# Side-chain changes in a nanobody against a Microscillaceae DUF1569 protein

The chosen site on this DUF1569 domain-containing protein from Microscillaceae poses a mixed chemical problem. Its helices place aromatic rings beside histidines and charged groups, while an adjoining loop offers both greasy side chains and exposed backbone. A binder has to cover the nonpolar surface without leaving polar groups unpartnered. All structures and binding effects described here are predicted by computation, not measured in a laboratory.

Target sequence: MEIQATPEQREKDKLFLQEGVAQALAKIEASTKPQWGTFEAQEMLEHLADATRKSILKTWDPAREAKPEQTKFKAFFYSEKPFMRDLPNPLFKEGKPPLQNADLEAAKQDLQNAINELIIQCESHPEVEYFHIYAGNMSYTDLLRFHVKHFTHHLTQFGALA

Starting nanobody: QVQLVESGGGLVQAGGSLRLSCAASGYNLGDNGVGWFRQAPGKEREGVAAMYWGGVITLYADSVKGRFTISRDKGKNTVYLQMDSLKPEDTATYYCAALLVGDDTIAVDHWGQGTQVTVSS

Predicted structure:
Amino acid sequence: MEIQATPEQREKDKLFLQEGVAQALAKIEASTKPQWGTFEAQEMLEHLADATRKSILKTWDPAREAKPEQTKFKAFFYSEKPFMRDLPNPLFKEGKPPLQNADLEAAKQDLQNAINELIIQCESHPEVEYFHIYAGNMSYTDLLRFHVKHFTHHLTQFGALA
Amino acid sequence: QVQLVESGGGLVQAGGSLRLSCAASGYNLGDNGVGWFRQAPGKEREGVAAMYWGGVITLYADSVKGRFTISRDKGKNTVYLQMDSLKPEDTATYYCAALLVGDDTIAVDHWGQGTQVTVSS
């Protein structure tokens, strides 16, 4: 089944990132263990915050065309299929970066801040698209779809979503 | 229009070897990721080996490292899994998959139909 890029879907995705994530974060404690992979809870939250901020860091040059593989990867955000579990990504082979937040609760707050920064930036500049190395040009709708799917992956990893 | 067809499975004694093939049509295996997965009865499907970006990176599950080798033939749009020193616990249905490789995430674009490998003791 394919998810449609409608205003209703965009508002559902925005609500998930604002409210659904907050509800899921309440289920995560510092001792919560992942169901797969090697993240600790705070490392996972900081990973999500970093990904969120990086997704609006660089704008897309409108004169460029996305590569076919980038277009294919972006189309996946509109499928119902989850990301694969427990298969190492080759680009994530080094040690994890040092933690930046004092504790888990600070990391939860920082993640919610990153989500709000993305929403404010995109709604303030609705015509701007952003660069994503794997997906190419990213509209606001594309960013929300990606982050919902990416957050769902990691929150499920920590047992915080059904 | 995309089709992945596995072949080369069968029955083999422990310590033996098999080579699986995955031939693609409507899809260029060299431009994205491709992986081999397996599923034993009563277990979840698990990754076995993967090749990203035309072979720049290859990965193996710990359980098969040193025994299995993923490779490809550019001219035939075919990916192989050479399986040496087979053990009964390698018994499973083996699937080829076309992969979309991201930062810390991977998605399956297409699955093959599977080929059975049975390793007798």

Numbering is sequential along each chain. Every change is made in the nanobody and compared with the parent sequence, the best design up to that step.

## 1. G102Q

G102Q, in CDR3, is predicted to be very harmful and is discarded. The glycine backbone hydrogen-bonds to target N89, whereas the glutamine variant cannot be placed on the target with confidence. The loop may lack room for a side chain here, or need a backbone shape that glycine allows.

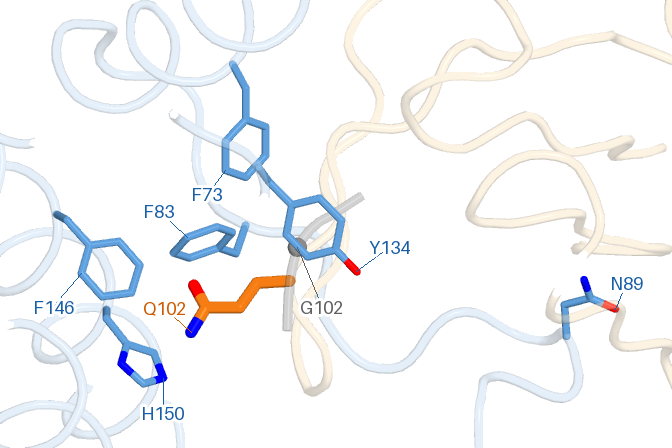
G102Q near target F83, N89 and Y134, with the old side chain gray, the new one orange and target residues blue. Only one of the repeated predictions is pictured each time, with dashes for its possible hydrogen bonds; only those that persist from model to model count as bonds in the text.

## 2. T105V

The CDR3 change T105V is predicted to be helpful and enters the parent sequence. Threonine lies against target F83 and bonds through its backbone to N89. Valine loses that bond but keeps F83 and adds target H153. Replacing a hydroxyl with a methyl probably suits these ring-lined surroundings.

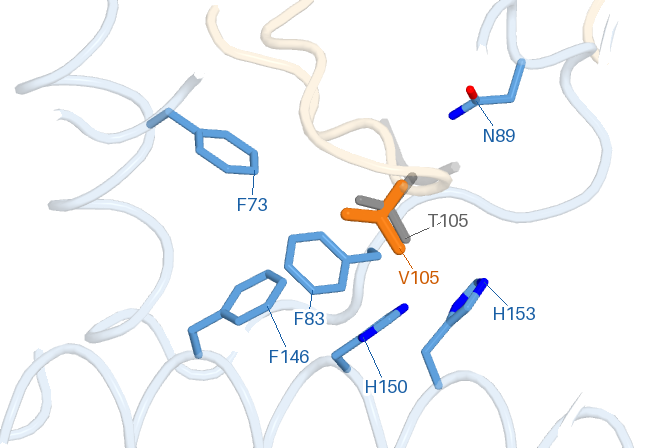
T105V with target F83, N89 and H153.

## 3. D103N

D103N, also in CDR3, is predicted to be harmless, with no gain, and is not kept. The parent's aspartate hydrogen-bonds to target H132, while asparagine rests against target Y134. Neither the charge nor that bond appears essential.

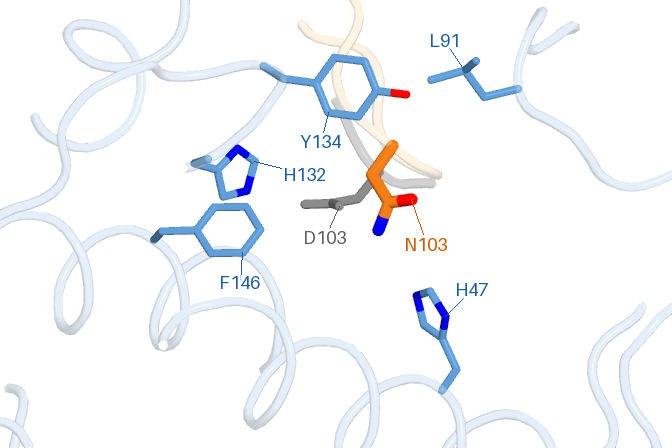
D103N with target H132 and Y134.

## 4. L99F and V105I

Together, L99F and V105I in CDR3 are predicted to be harmful, and both are dropped. Phenylalanine makes fuller contact with target L87, which leucine only grazes. Isoleucine keeps target F83 but trades H153 for F73. The added bulk may fit poorly, though neither change can be blamed individually.

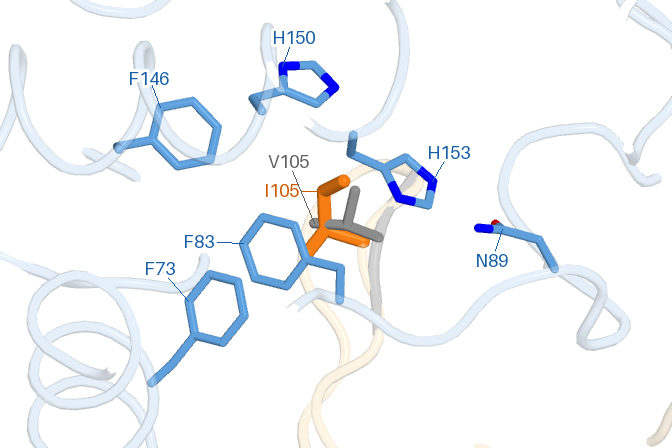
V105I with target F73, F83 and H153.

## 5. L59R

In CDR2, L59R is predicted to be harmless but no improvement, so leucine stays. Leucine covers target P88 and P90, whereas arginine lies along target K93, bringing two positive charges close. The new contact may offset the repulsion and the lost proline contacts.

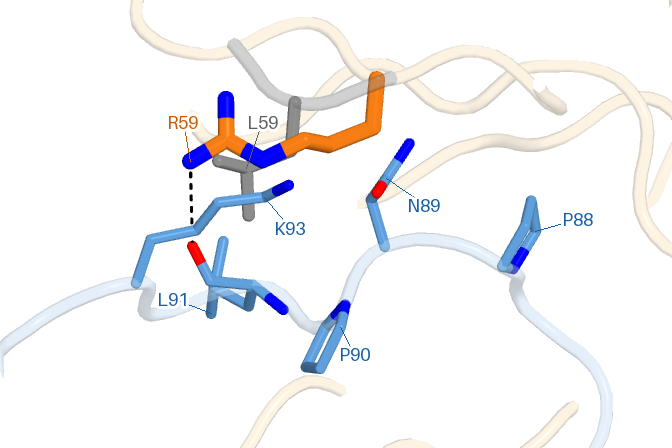
L59R with target P88, P90 and K93.

## 6. D103G

D103G is predicted to be helpful and is carried forward. The side-chain bond to target H132 gives way to a backbone hydrogen bond with target N89. Nearby, nanobody L99 settles against target L87, and nanobody D104 against target H150. Since asparagine brought no gain, glycine's small size or flexibility is a likelier cause than loss of charge.

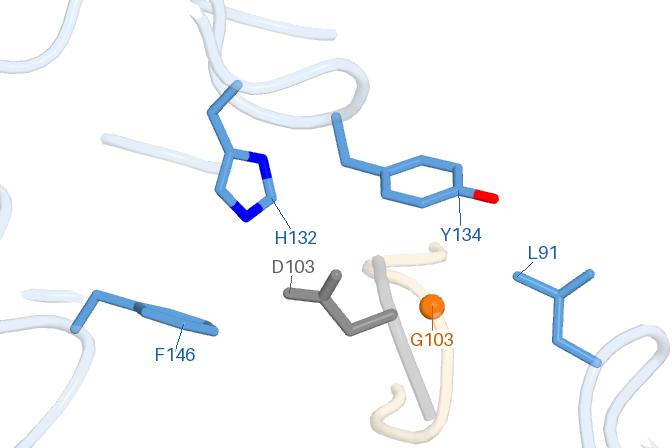
D103G with target H132 and Y134.

## 7. G33N

The CDR1 change G33N is predicted to be harmless and, bringing no benefit, is left out. Neither residue contacts the target consistently, and this parent appears to accommodate the added side chain.

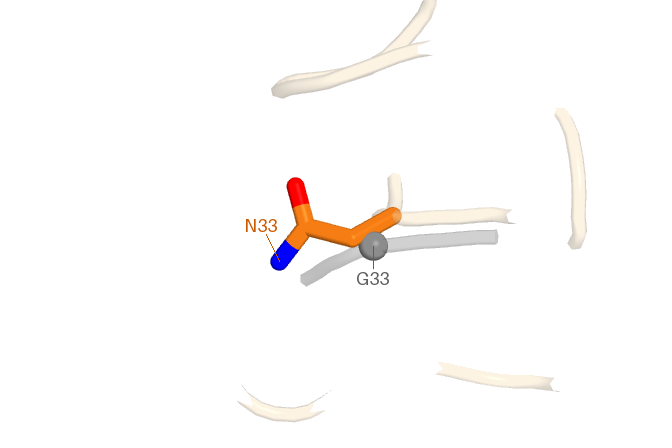
G33N, with no target residue close enough to be drawn.

## 8. W53L

W53L, in CDR2, is predicted to be harmless, and the parent sequence stands. Tryptophan rests on target P90, while leucine only brushes target E69 and Y134. The nanobody shifts: its Y52 and I57 leave target P90, and its L59 meets target L91 and F92. One set of nonpolar contacts seems to replace another of similar worth.

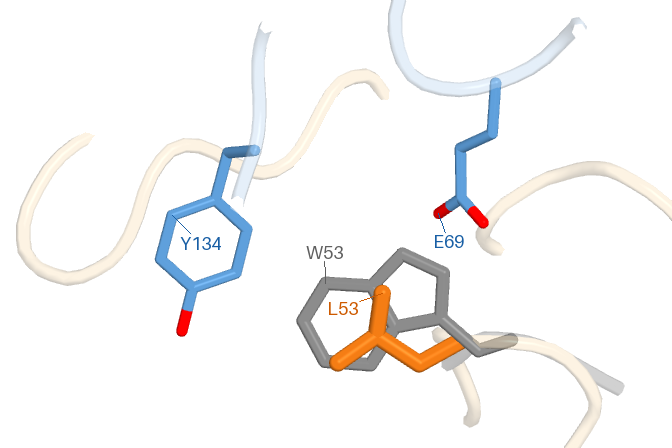
W53L with target E69 and Y134, the old binder laid onto the new pose.

## 9. L59K and D104S

The pair L59K (CDR2) and D104S (CDR3) is predicted to be harmless overall and is not adopted. Position 59 moves from target P88, N89 and P90 to L91. Aspartate hydrogen-bonds to target H47, H150 and H154 and, through its backbone, to N89; serine bonds to target E94 instead. The pose shifts, bringing nanobody A50 and Y52 onto target F92. These gains may compensate for leaving the histidines.

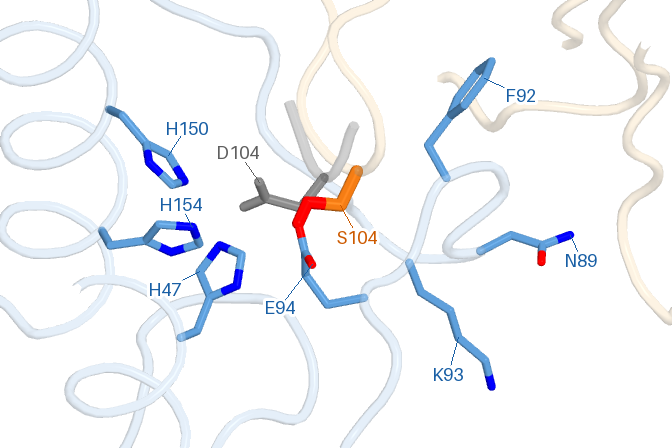
D104S with target H47, E94, H150 and H154.

## 10. L99F and V108F

Combining L99F with V108F in CDR3 is predicted to be harmful, so neither is retained. The phenylalanines keep their predecessors' target partners, L87 and M84 respectively. However, nanobody V105 loses target H153, and nanobody W111 loses target M84, suggesting that the rings displace their neighbors. L99F is shared with step 4 but is not tested alone.

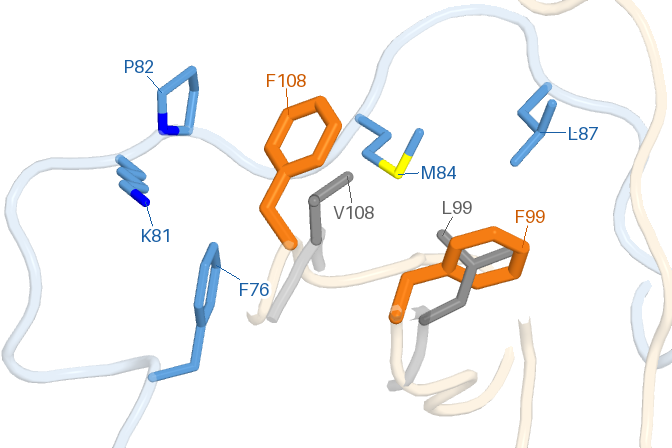
V108F and L99F with target F76, M84 and L87.

## 11. N32D and W53L

N32D in CDR1, paired with W53L, is predicted to be helpful, and both join the parent sequence. Asparagine only skims target E69. Aspartate sits near that like charge but forms a salt bridge with target K72. At position 53, contact moves from target P90 to I133 and Y134.

The nanobody repositions, its N28 gaining a backbone hydrogen bond to target K72 while its Y52 leaves target P88 and P90. W53L alone was neutral on the same parent, so the gain appears to need N32D, plausibly for its salt bridge. Whether N32D would suffice alone is unknown.

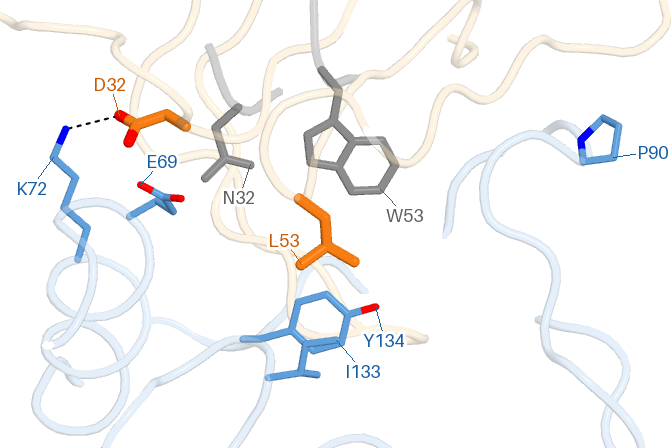
N32D and W53L with target E69, K72, P90, I133 and Y134.

## 12. G30S

G30S, in CDR1, is predicted to be harmful and is set aside. Neither residue has a stable target partner, yet the bond from nanobody N28 to target K72 disappears. Glycine may permit the loop shape that supports this bond.

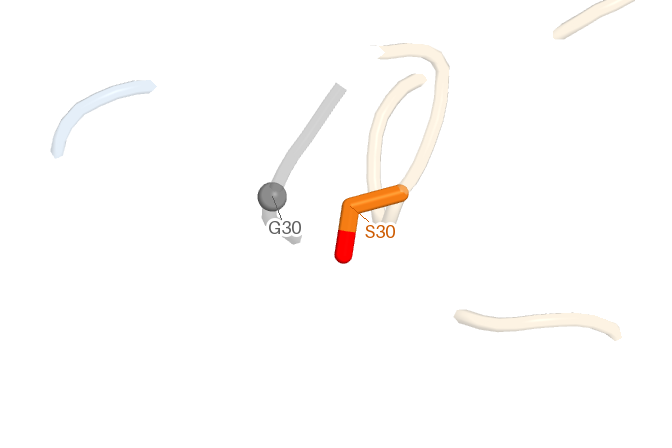
G30S, with no target residue near enough to appear.

## 13. N28T

At CDR1 position 28, N28T is predicted to be strongly harmful, so asparagine remains. Its backbone bond to target K72 is lost, and threonine finds no lasting contact. The pose shifts, and nanobody D32 no longer lies against that lysine. Because the lost bond uses the backbone, branched threonine probably acts by altering the loop's conformation.

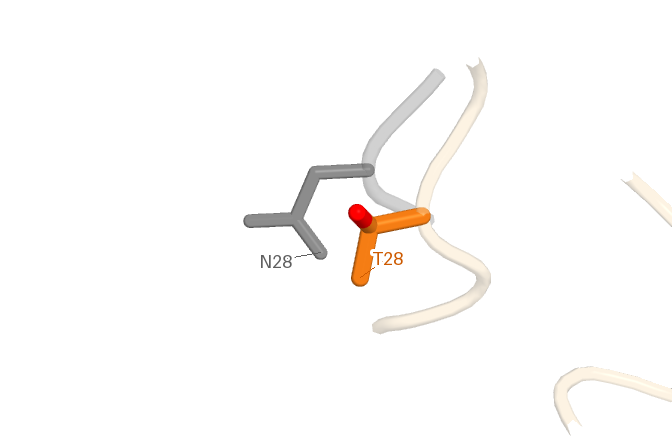
N28T, with no target residue within drawing range.

## 14. G33N

On the current parent, G33N is predicted to be very harmful and is rejected. Neither residue holds a target contact, but the nanobody shifts. Its N28 releases target K72, and its Y52 and I57 return to target P90. The contrast with step 7 suggests that glycine matters specifically when CDR1 engages the lysine.

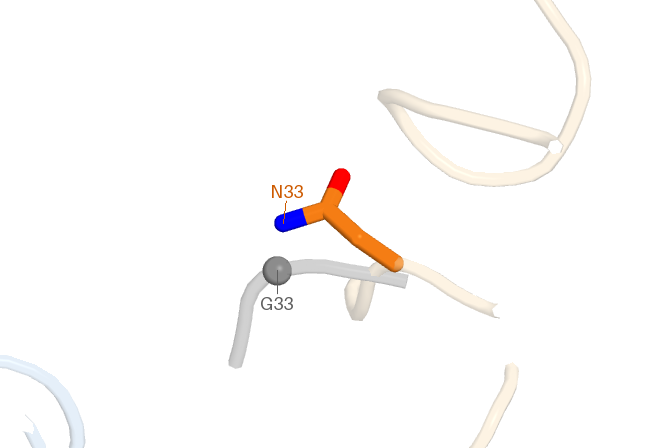
G33N, without any target residue close enough to show.

## 15. L29S

L29S, in CDR1, is predicted to be severely harmful and is not carried forward. Neither side chain steadily touches the target, so direct contacts do not explain the result. Nanobody N28 again loses its bond to target K72; leucine may brace the loop from within, which small, polar serine would do poorly.

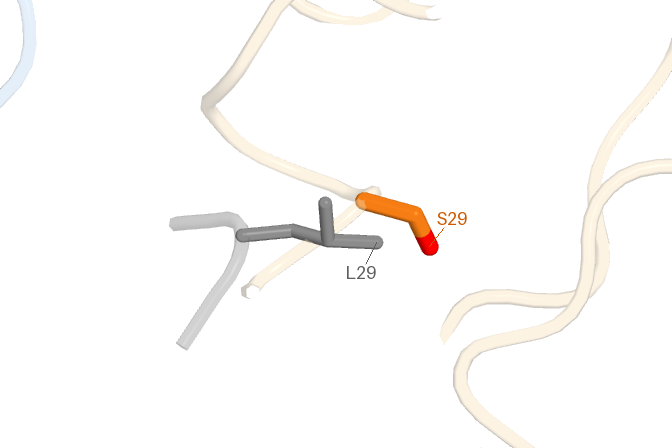
L29S, with no target residue near enough to be drawn.

## 16. L53D

The CDR2 change L53D is predicted to be harmful, and leucine is retained. Leucine lies against target I133 and Y134, while aspartate keeps no consistent partner. The pose shifts, weakening CDR1's contacts with target K72. A carboxylate probably suits this nonpolar patch poorly.

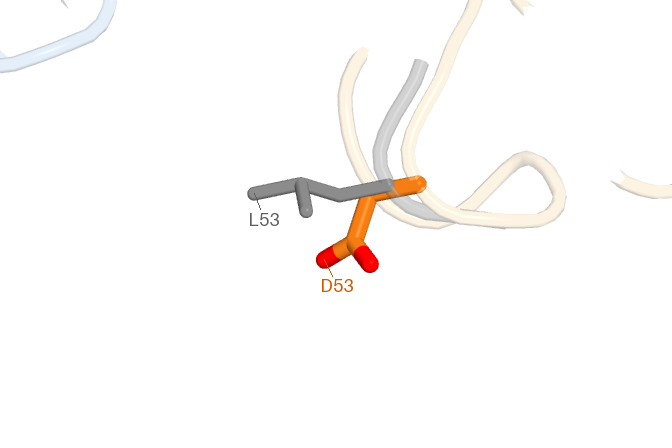
L53D, the old binder laid onto the new pose, with no target residue close enough to be drawn.

## The resulting design

The best design comes from step 11 and carries N32D, W53L, D103G and T105V. It is predicted to be far better than the starting nanobody, although its modelled interface is only moderately confident.

Final sequence: QVQLVESGGGLVQAGGSLRLSCAASGYNLGDDGVGWFRQAPGKEREGVAAMYLGGVITLYADSVKGRFTISRDKGKNTVYLQMDSLKPEDTATYYCAALLVGGDVIAVDHWGQGTQVTVSS

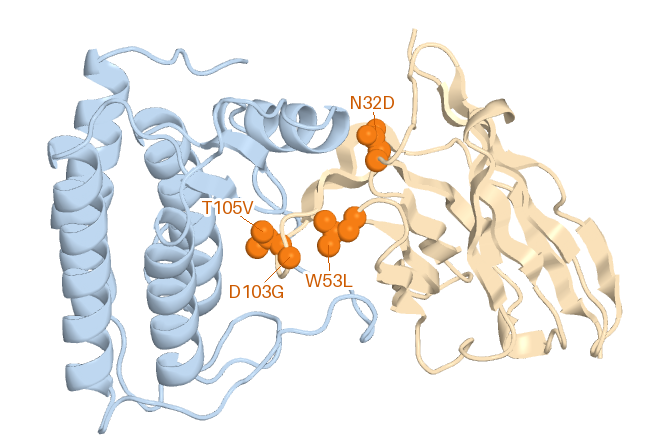
The whole final complex, with the target pale blue, the binder pale orange and side chains that differ from the start as orange spheres.

## What the target wants

The predictions favor a nonpolar CDR3 surface, with nanobody L100, V105, I106, A107 and V108 covering target F73, F76, F83 and M84. Valine is preferred to threonine at 105, and glycine is favored at 102 and 103. Nanobody D104 bonds to target histidines, though step 9 suggests that other contacts can substitute.

In CDR2, the predictions favor a hydrophobic residue at 53 against target I133 and Y134, while nanobody A50, Y52 and L59 gather around target F92. In CDR1, they favor aspartate at 32 facing target K72, apparently supported by nanobody N28, L29, G30 and G33.

The changes to avoid are aspartate at 53, glutamine at 102 and the bulkier CDR3 pairs containing L99F. Once CDR1 engages the lysine, the predictions also favor leaving its supporting residues intact, even those that make no steady contact with the target.